Client: A methionine lies on a helical face of my target, with arginines around it. The target is an HPt domain-containing protein from Gammaproteobacteria, possibly just one domain of it, and the binder is a nanobody.

Target sequence: MTENNAAAFDKNAFNTLLGSDDASSLSPLFDRALESLTQFVNADNFDYSQLEFDAHKLKTTCTQLGVKRLANVFLSLEHAAAQGDAARCDALIRMLKSEFAQIQDSLRRHSELLMREAKPSS

Starting nanobody: EVQLVESGGGVVQPGGSLRLSCAASGFTFSSYEMEWVRQAPGKGPEWVSSIFNNGYWVLYADSVKGRFTISRDNSKNTLYLQMNSLRPEDTALYYCARGPPFTDSPGGGSESYSSQGTLVTVSS

The predicted pose of the binder on its target:
């Protein structure tokens, strides 16, 4: 526990972008964004013809989730895919898998917190 | 005007080492991913290594992993490539390139510009 990882993600970024602190509004949107990121990163195969588009979309998703460091990796991936640089794309995908694994539990716990805070609705 | 000036190339024997430098000017160096690319005689460009703007995240092509180390000094606007255990197949013109910005610049992608590069020759 010696790393300076004070903010694996900015838990307030999502509220700020949506203009809401209401957990009932935020919970399903946060969960959907996290699902999209998880599905991409855990994929066994990548369609290189779609990779630029997917990386662009997931860059936005990561910004919404408050994981700006991962958003930067998706930006680099978008650029590499646009240039057809398969070796660089493969290296970036490996980095994405490794970095996501380090923050996945924190994002999941935040999604569960939003879900619990949403439950008082009747 | 964006300028990238490479230096540090030369002739070395196999197993030798060289340290390349890239002096950057005309842009906010600390906002950009930076890269090393090489081009061997008669071949197309080959990506070698990338480093993110914070200096923490680095990437290497498989052919150089474990032998080359990329680094940057944002206070000096300088990118480096330490090349160890050099092989004849590392012979190439090496040049640095500016990657995408990590800012909200509209239309901000990589800009094409010419650089001279620095020649590395590995031969006995």
């Amino acid at each position: 526990m010696t790393e300076n990882n004070a903010a694996a993600f900015d838990k307030n970024a999502f509220n700020t972008l949506l203009g809401s602190d209401d957990a009932s509004s935020l919970s399903p949107l946060f969960d959907r964004a996290l699902e999209s990121l998880t599905q991409f990163v855990n994929a066994d195969n990548f369609d290189y013809s779609q990779l630029e588009f997917d990386a662009h979309k997931l860059k936005t998703t990561c910004t919404q989730l408050g994981v700006k460091r991962l958003a930067n990796v998706f930006l680099s991936l978008e650029h590499a895919a646009a240039q057809g640089d398969a070796a660089r794309c493969d290296a970036l995908i490996r980095m994405l898998k490794s970095e996501f694994a380090q923050i996945q539990d924190s994002l999941r716990r935040h999604s569960e917190l939003l879900m619990r805070e949403a439950k008082p609705s009747s | 005007e964006v300028q990238l000036v490479e230096s540090g190339g030369g002739v070395v024997q196999p197993g030798g080492s060289l340290r390349l430098s890239c002096a950057a000017s005309g842009f906010t160096f600390s906002s950009y991913e930076m890269e090393w690319v090489r081009q061997a005689p008669g071949k197309g460009p080959e990506w070698v290594s990338s480093i993110f703007n914070n200096g923490y995240w680095v990437l290497y092509a498989d052919s150089v992993k474990g032998r080359f180390t990329i680094s940057r000094d944002n206070s000096k606007n300088t990118l480096y490539l330490q090349m160890n255990s050099l092989r004849p197949e590392d012979t190439a013109l090496y040049y640095c390139a500016r990657g995408p910005p990590f800012t909200d610049s509209p239309g901000g992608g990589s800009e094409s510009y010419s650089s001279q590069g620095t020649l590395v020759t590995v031969s006995s």

How do the two fit together?

Consultant: The structures and binding effects here all come from computation, so treat them as plausible estimates and not as measurements. Numbering runs sequentially along each chain and follows no antibody scheme.

Your methionine is Met95, and the binder's Phe52, Trp57 and Leu59 gather around it. Binder Trp47 rests against target Ala87, Arg88 and Ala91, while Pro100 and Phe102 in CDR3, the third antigen-binding loop, cover target Leu75. Among the polar contacts, binder Glu33 hydrogen-bonds to target Ser76, and binder Glu35 and Asp62 form salt bridges with target Arg88 and Arg94, respectively.

Client: What does p.Pro101Ile do, in CDR3?

Consultant: It gives a predicted loss against the starting design, which stays in place. Binder Pro101 only grazes target Leu75, and the mutant has no reliable modelled position on the target, so contacts explain little. Proline restricts the backbone and may hold its neighbours in a useful shape.

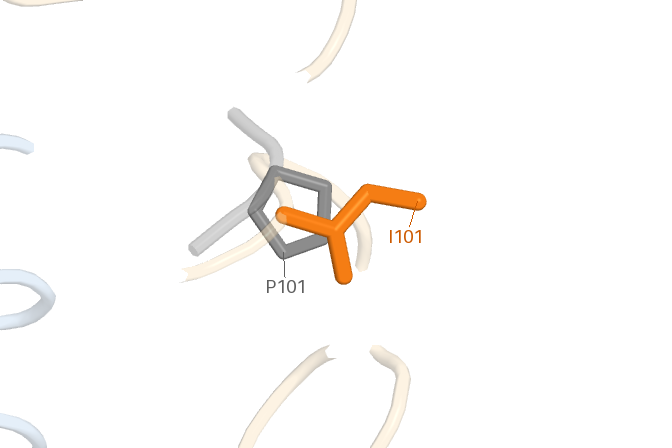
The p.Pro101Ile edit, with the old side chain gray and the new one orange; target residues, blue in other close-ups, are too distant to be drawn. Throughout, dashed lines are the polar contacts of just the one model drawn; the text counts only contacts that most of the models share.

Client: How about p.Trp57Lys with p.Leu59Ile, in and just after CDR2?

Consultant: The modelled interaction gets much weaker, and neither edit is kept. Binder Trp57 lies against target Arg69, Val73, Met95 and Glu99, and binder Leu59 against target Ala91, Leu92 and Met95. The mutant cannot be placed with confidence. Lysine brings a charge toward a partly hydrophobic patch, and isoleucine branches closer to the backbone than leucine, so either could be responsible.

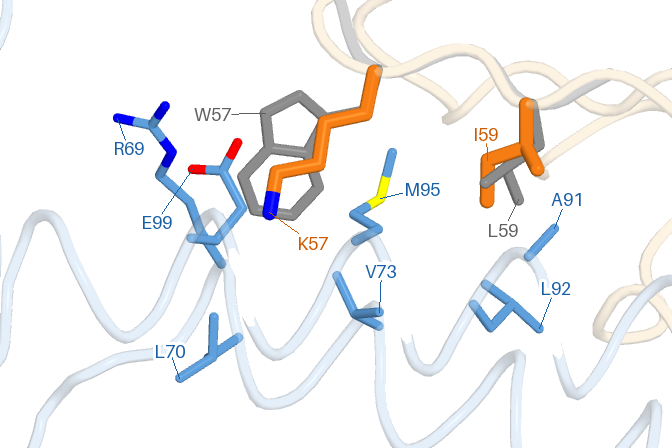
The p.Trp57Lys and p.Leu59Ile mutant laid onto the earlier design's pose, with target Arg69, Val73, Ala91, Leu92, Met95 and Glu99.

Client: And p.Pro100Ser, in CDR3?

Consultant: That is expected to hurt, so proline stays. Its ring sits against target Leu75 and His79, whereas the serine mutant finds no dependable binding arrangement. A polar, more flexible residue probably gives up both nonpolar contact and loop stiffness.

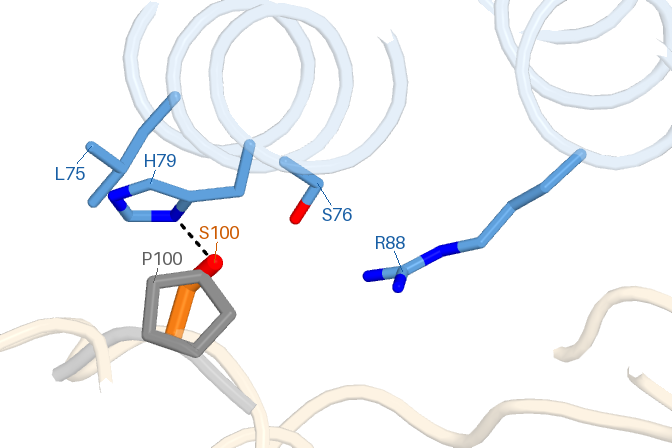
The p.Pro100Ser edit beside target Leu75, Ser76, His79 and Arg88.

Client: What happens with p.Ser50Tyr, on the strand leading into CDR2?

Consultant: A large predicted loss, and the edit is dropped. Binder Ser50 just brushes target Arg88, and with tyrosine the docking becomes uncertain. The position lies among the binder's contact residues, where there may be no room for an aromatic ring.

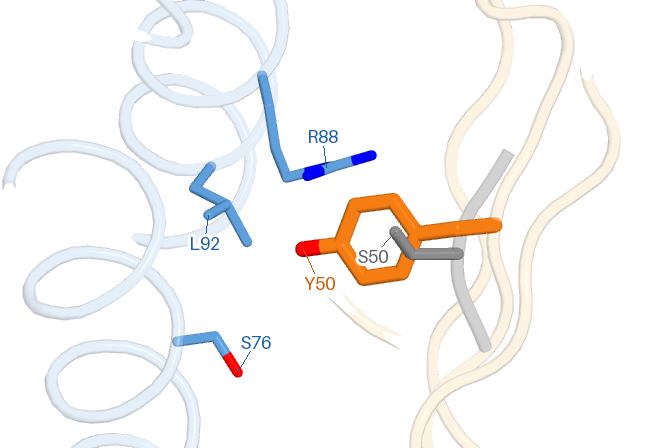
The p.Ser50Tyr edit with target Ser76, Arg88 and Leu92.

Client: What about p.Pro100Gly together with p.Phe102Ser?

Consultant: This pair is expected to hurt badly and is not carried forward. Binder Pro100 covers target Leu75 and His79, and binder Phe102 meets target Asn72 and Leu75. No convincing complex emerges for the mutant. Both edits remove nonpolar surface from CDR3, a likely cause, though their separate shares are unknown.

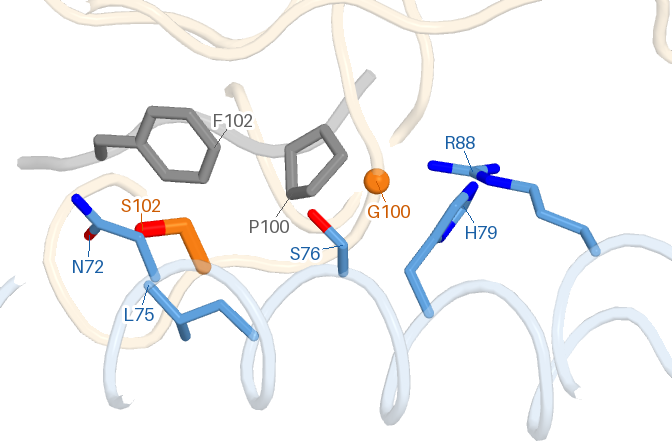
The p.Pro100Gly and p.Phe102Ser edits near target Asn72, Leu75 and His79.

Client: How does p.Glu33Asp fare, at the end of CDR1?

Consultant: The modelled interaction gets far weaker, so glutamate stays. Binder Glu33 hydrogen-bonds to target Ser76, and the aspartate mutant has no trustworthy placement. Aspartate keeps the charge but is a carbon shorter, which suggests that reach matters here.

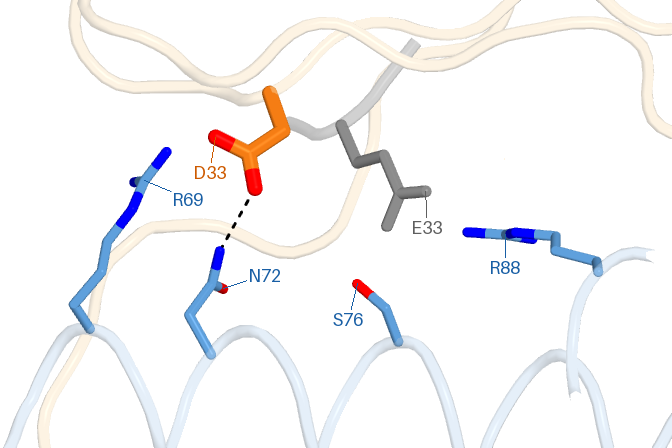
The p.Glu33Asp edit with target Arg69, Asn72, Ser76 and Arg88.

Client: And p.Phe52Ser with p.Trp57Phe, both in CDR2?

Consultant: They bring a large predicted loss, leaving the start as the best design so far. Binder Phe52 spans target Asn72, Val73, Ser76, Leu92 and Met95, sharing Val73 and Met95 with binder Trp57. How the mutant would sit is unresolved. Serine could leave a hollow in the middle of the interface, but the accompanying edit prevents a firm attribution.

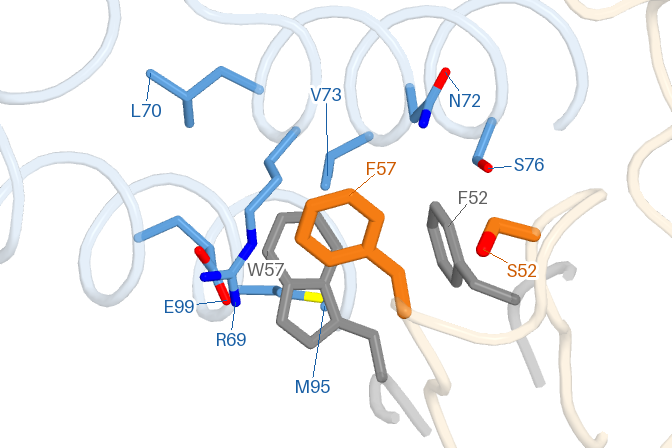
The p.Phe52Ser and p.Trp57Phe edits with target Arg69, Asn72, Val73, Ser76, Met95 and Glu99.

Client: What does p.Asn54Asp do, in CDR2?

Consultant: It gives a predicted gain, and this mutant becomes the best design so far. Binder Asn54 has no consistent partner, whereas Asp54 forms a salt bridge with target Arg69. Binder Trp57 also picks up a hydrogen bond to target Glu99. Adding a complementary charge with almost no change in shape plausibly accounts for the gain.

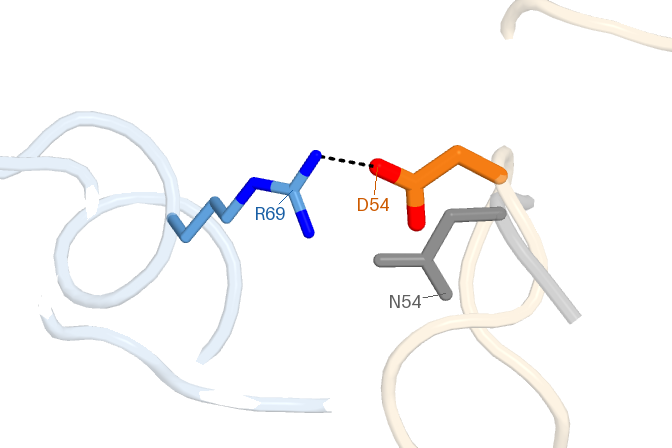
The p.Asn54Asp edit beside target Arg69.

Client: How about p.Trp57Ile?

Consultant: The modelled interaction gets much stronger, and Ile57 is carried forward with Asp54. Tryptophan touches target Asn5, Arg69, Val73, Met95 and Glu99, with a hydrogen bond to the last. Isoleucine keeps only the packing against Arg69, Met95 and Glu99. Meanwhile binder Phe52 gains contact with target Ser76 relative to the preceding design and loses target Met95, and binder Asp54 loses its salt bridge.

These contacts do not readily explain so large a gain. Perhaps a compact hydrophobic side chain lets the surfaces settle together more comfortably than a bulky ring does.

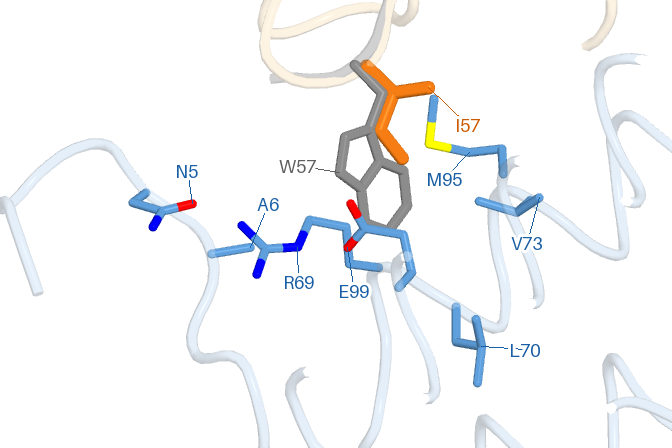
The p.Trp57Ile edit with target Asn5, Arg69, Val73, Met95 and Glu99.

Client: What about p.Glu35Tyr, just after CDR1, with p.Pro100His?

Consultant: Predicted binding is essentially unchanged, and neither edit is adopted. At binder position 35, the salt bridge to target Arg88 gives way to a hydrogen bond and packing with the same arginine. Binder His100 keeps proline's contact with target His79 and adds a hydrogen bond to it. Each may be a fair substitute, or a gain from one may mask a loss from the other.

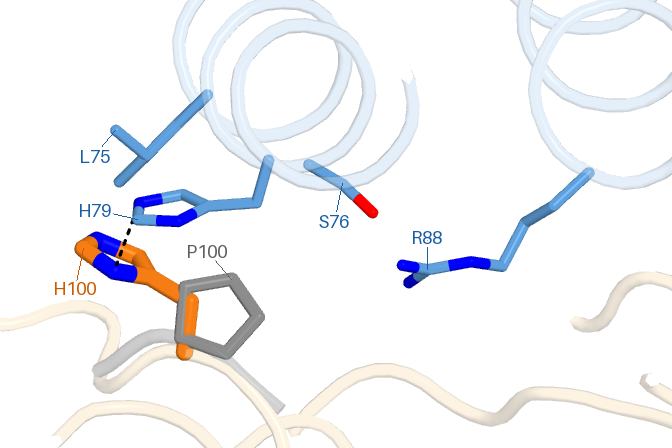
The p.Pro100His edit with target Leu75, Ser76, His79 and Arg88.

Client: And p.Asn53His in CDR2 with p.Phe102Met in CDR3?

Consultant: Together they are expected to help, and both join the best design so far. Binder Asn53 has no stable contact, while His53 lightly touches target Asn72. Binder Met102 also lies against Asn72 but lacks phenylalanine's contact with target Leu75. The contacts offer no clear reason for the gain, and neither edit can take the credit alone.

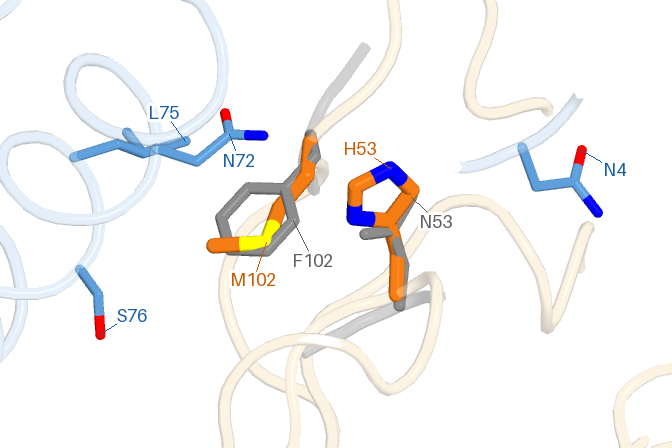
The p.Asn53His and p.Phe102Met edits with target Asn4, Asn72, Leu75 and Ser76.

Client: What happens with p.Tyr56Arg, in CDR2?

Consultant: The modelled interaction holds about level, so tyrosine stays. In the best design so far, binder Tyr56 rests against target Arg69 and hydrogen-bonds to it. Arginine keeps the packing but puts like charges close together. That appears to cost little, possibly because flexible side chains and surrounding water soften the repulsion.

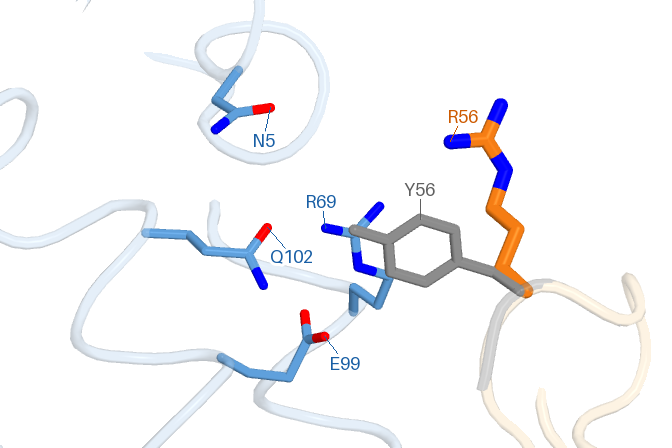
The p.Tyr56Arg edit with target Asn5, Arg69, Glu99 and Gln102.

Client: And p.Tyr56Leu?

Consultant: There is no appreciable predicted change, and tyrosine again stays. Binder Leu56 only skims target Ala6 and Arg69, and its side chain cannot hydrogen-bond. Taken with the arginine mutant, this suggests that tyrosine's hydrogen bond contributes little.

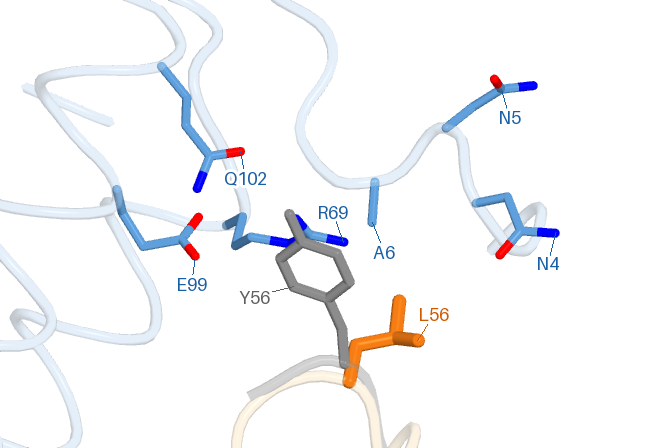
The p.Tyr56Leu edit near target Asn5, Ala6, Arg69 and Glu99.

Client: How does p.Asp54Val fare?

Consultant: It produces a large predicted loss, so aspartate is retained. By this stage binder Asp54 merely grazes target Asn5, and valine has no lasting contact, so a broken salt bridge cannot be the explanation. Aspartate and asparagine both suit tight turns, whereas branched valine may distort CDR2.

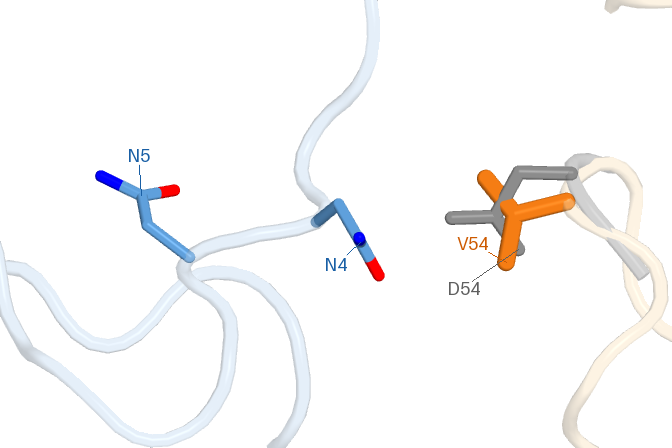
The p.Asp54Val edit beside target Asn4 and Asn5.

Client: What about p.Ser50Tyr with p.Pro100Leu?

Consultant: The modelled interaction gets much weaker, and both edits are left out. Binder Ser50 has marginal contact with target Arg88, and binder Pro100 sits against target Leu75 and His79, but the mutant has no credible bound position. Tyr50 alone gives a large predicted loss in the starting design and may suffice here, so leucine's effect remains unknown.

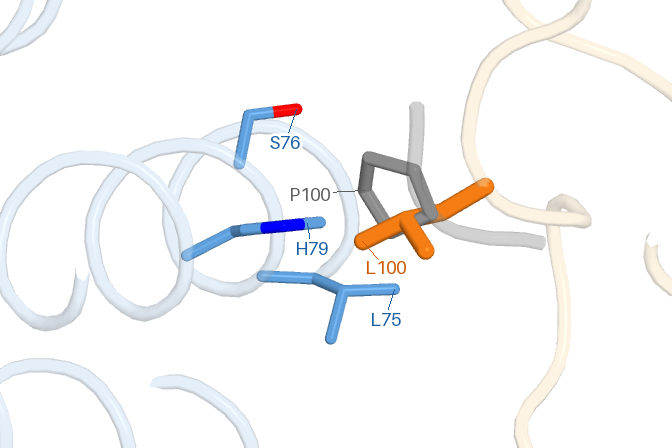
The p.Pro100Leu edit with target Leu75, Ser76 and His79.

Client: Which design ranks highest overall?

Consultant: The one carrying p.Asn53His, p.Asn54Asp, p.Trp57Ile and p.Phe102Met. It shows a large predicted gain over the start, and its interface is modelled with confidence.

Final sequence: EVQLVESGGGVVQPGGSLRLSCAASGFTFSSYEMEWVRQAPGKGPEWVSSIFHDGYIVLYADSVKGRFTISRDNSKNTLYLQMNSLRPEDTALYYCARGPPMTDSPGGGSESYSSQGTLVTVSS

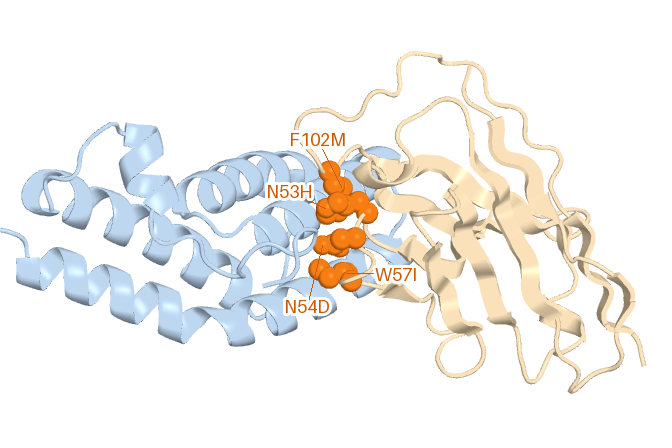
The whole final complex, with the target pale blue, the binder pale orange and the side chains that differ from the start as orange spheres.

Client: So what does this target want from a binder?

Consultant: The predictions favor a hydrophobic centre with polar partners around it. Binder Ile57 and Leu59 cover target Met95, with isoleucine strongly preferred to tryptophan at 57, and binder Phe52 lies across target Asn72, Val73 and Ser76. In CDR3, Pro100 covers target Leu75 and His79, and Met102, favored together with binder His53, meets target Asn72.

Around that centre, they favor glutamate at binder position 33, apparently for its reach to target Ser76, and aspartate at 54, perhaps for loop shape. Binder Glu35 pairs with target Arg88, though tyrosine is tolerated alongside His100. Binder Trp47 against target Ala87, Arg88 and Ala91, and binder Asp62 against target Arg94, are present in both the starting and final designs, but no mutant probes them. Binder position 56 accepts quite varied chemistry.

The predictions argue against tyrosine at binder position 50, aspartate at 33, valine at 54, serine at 100 and isoleucine at 101. They also disfavor Lys57 combined with Ile59, and the paired edits that shrink 52 and 57 or 100 and 102.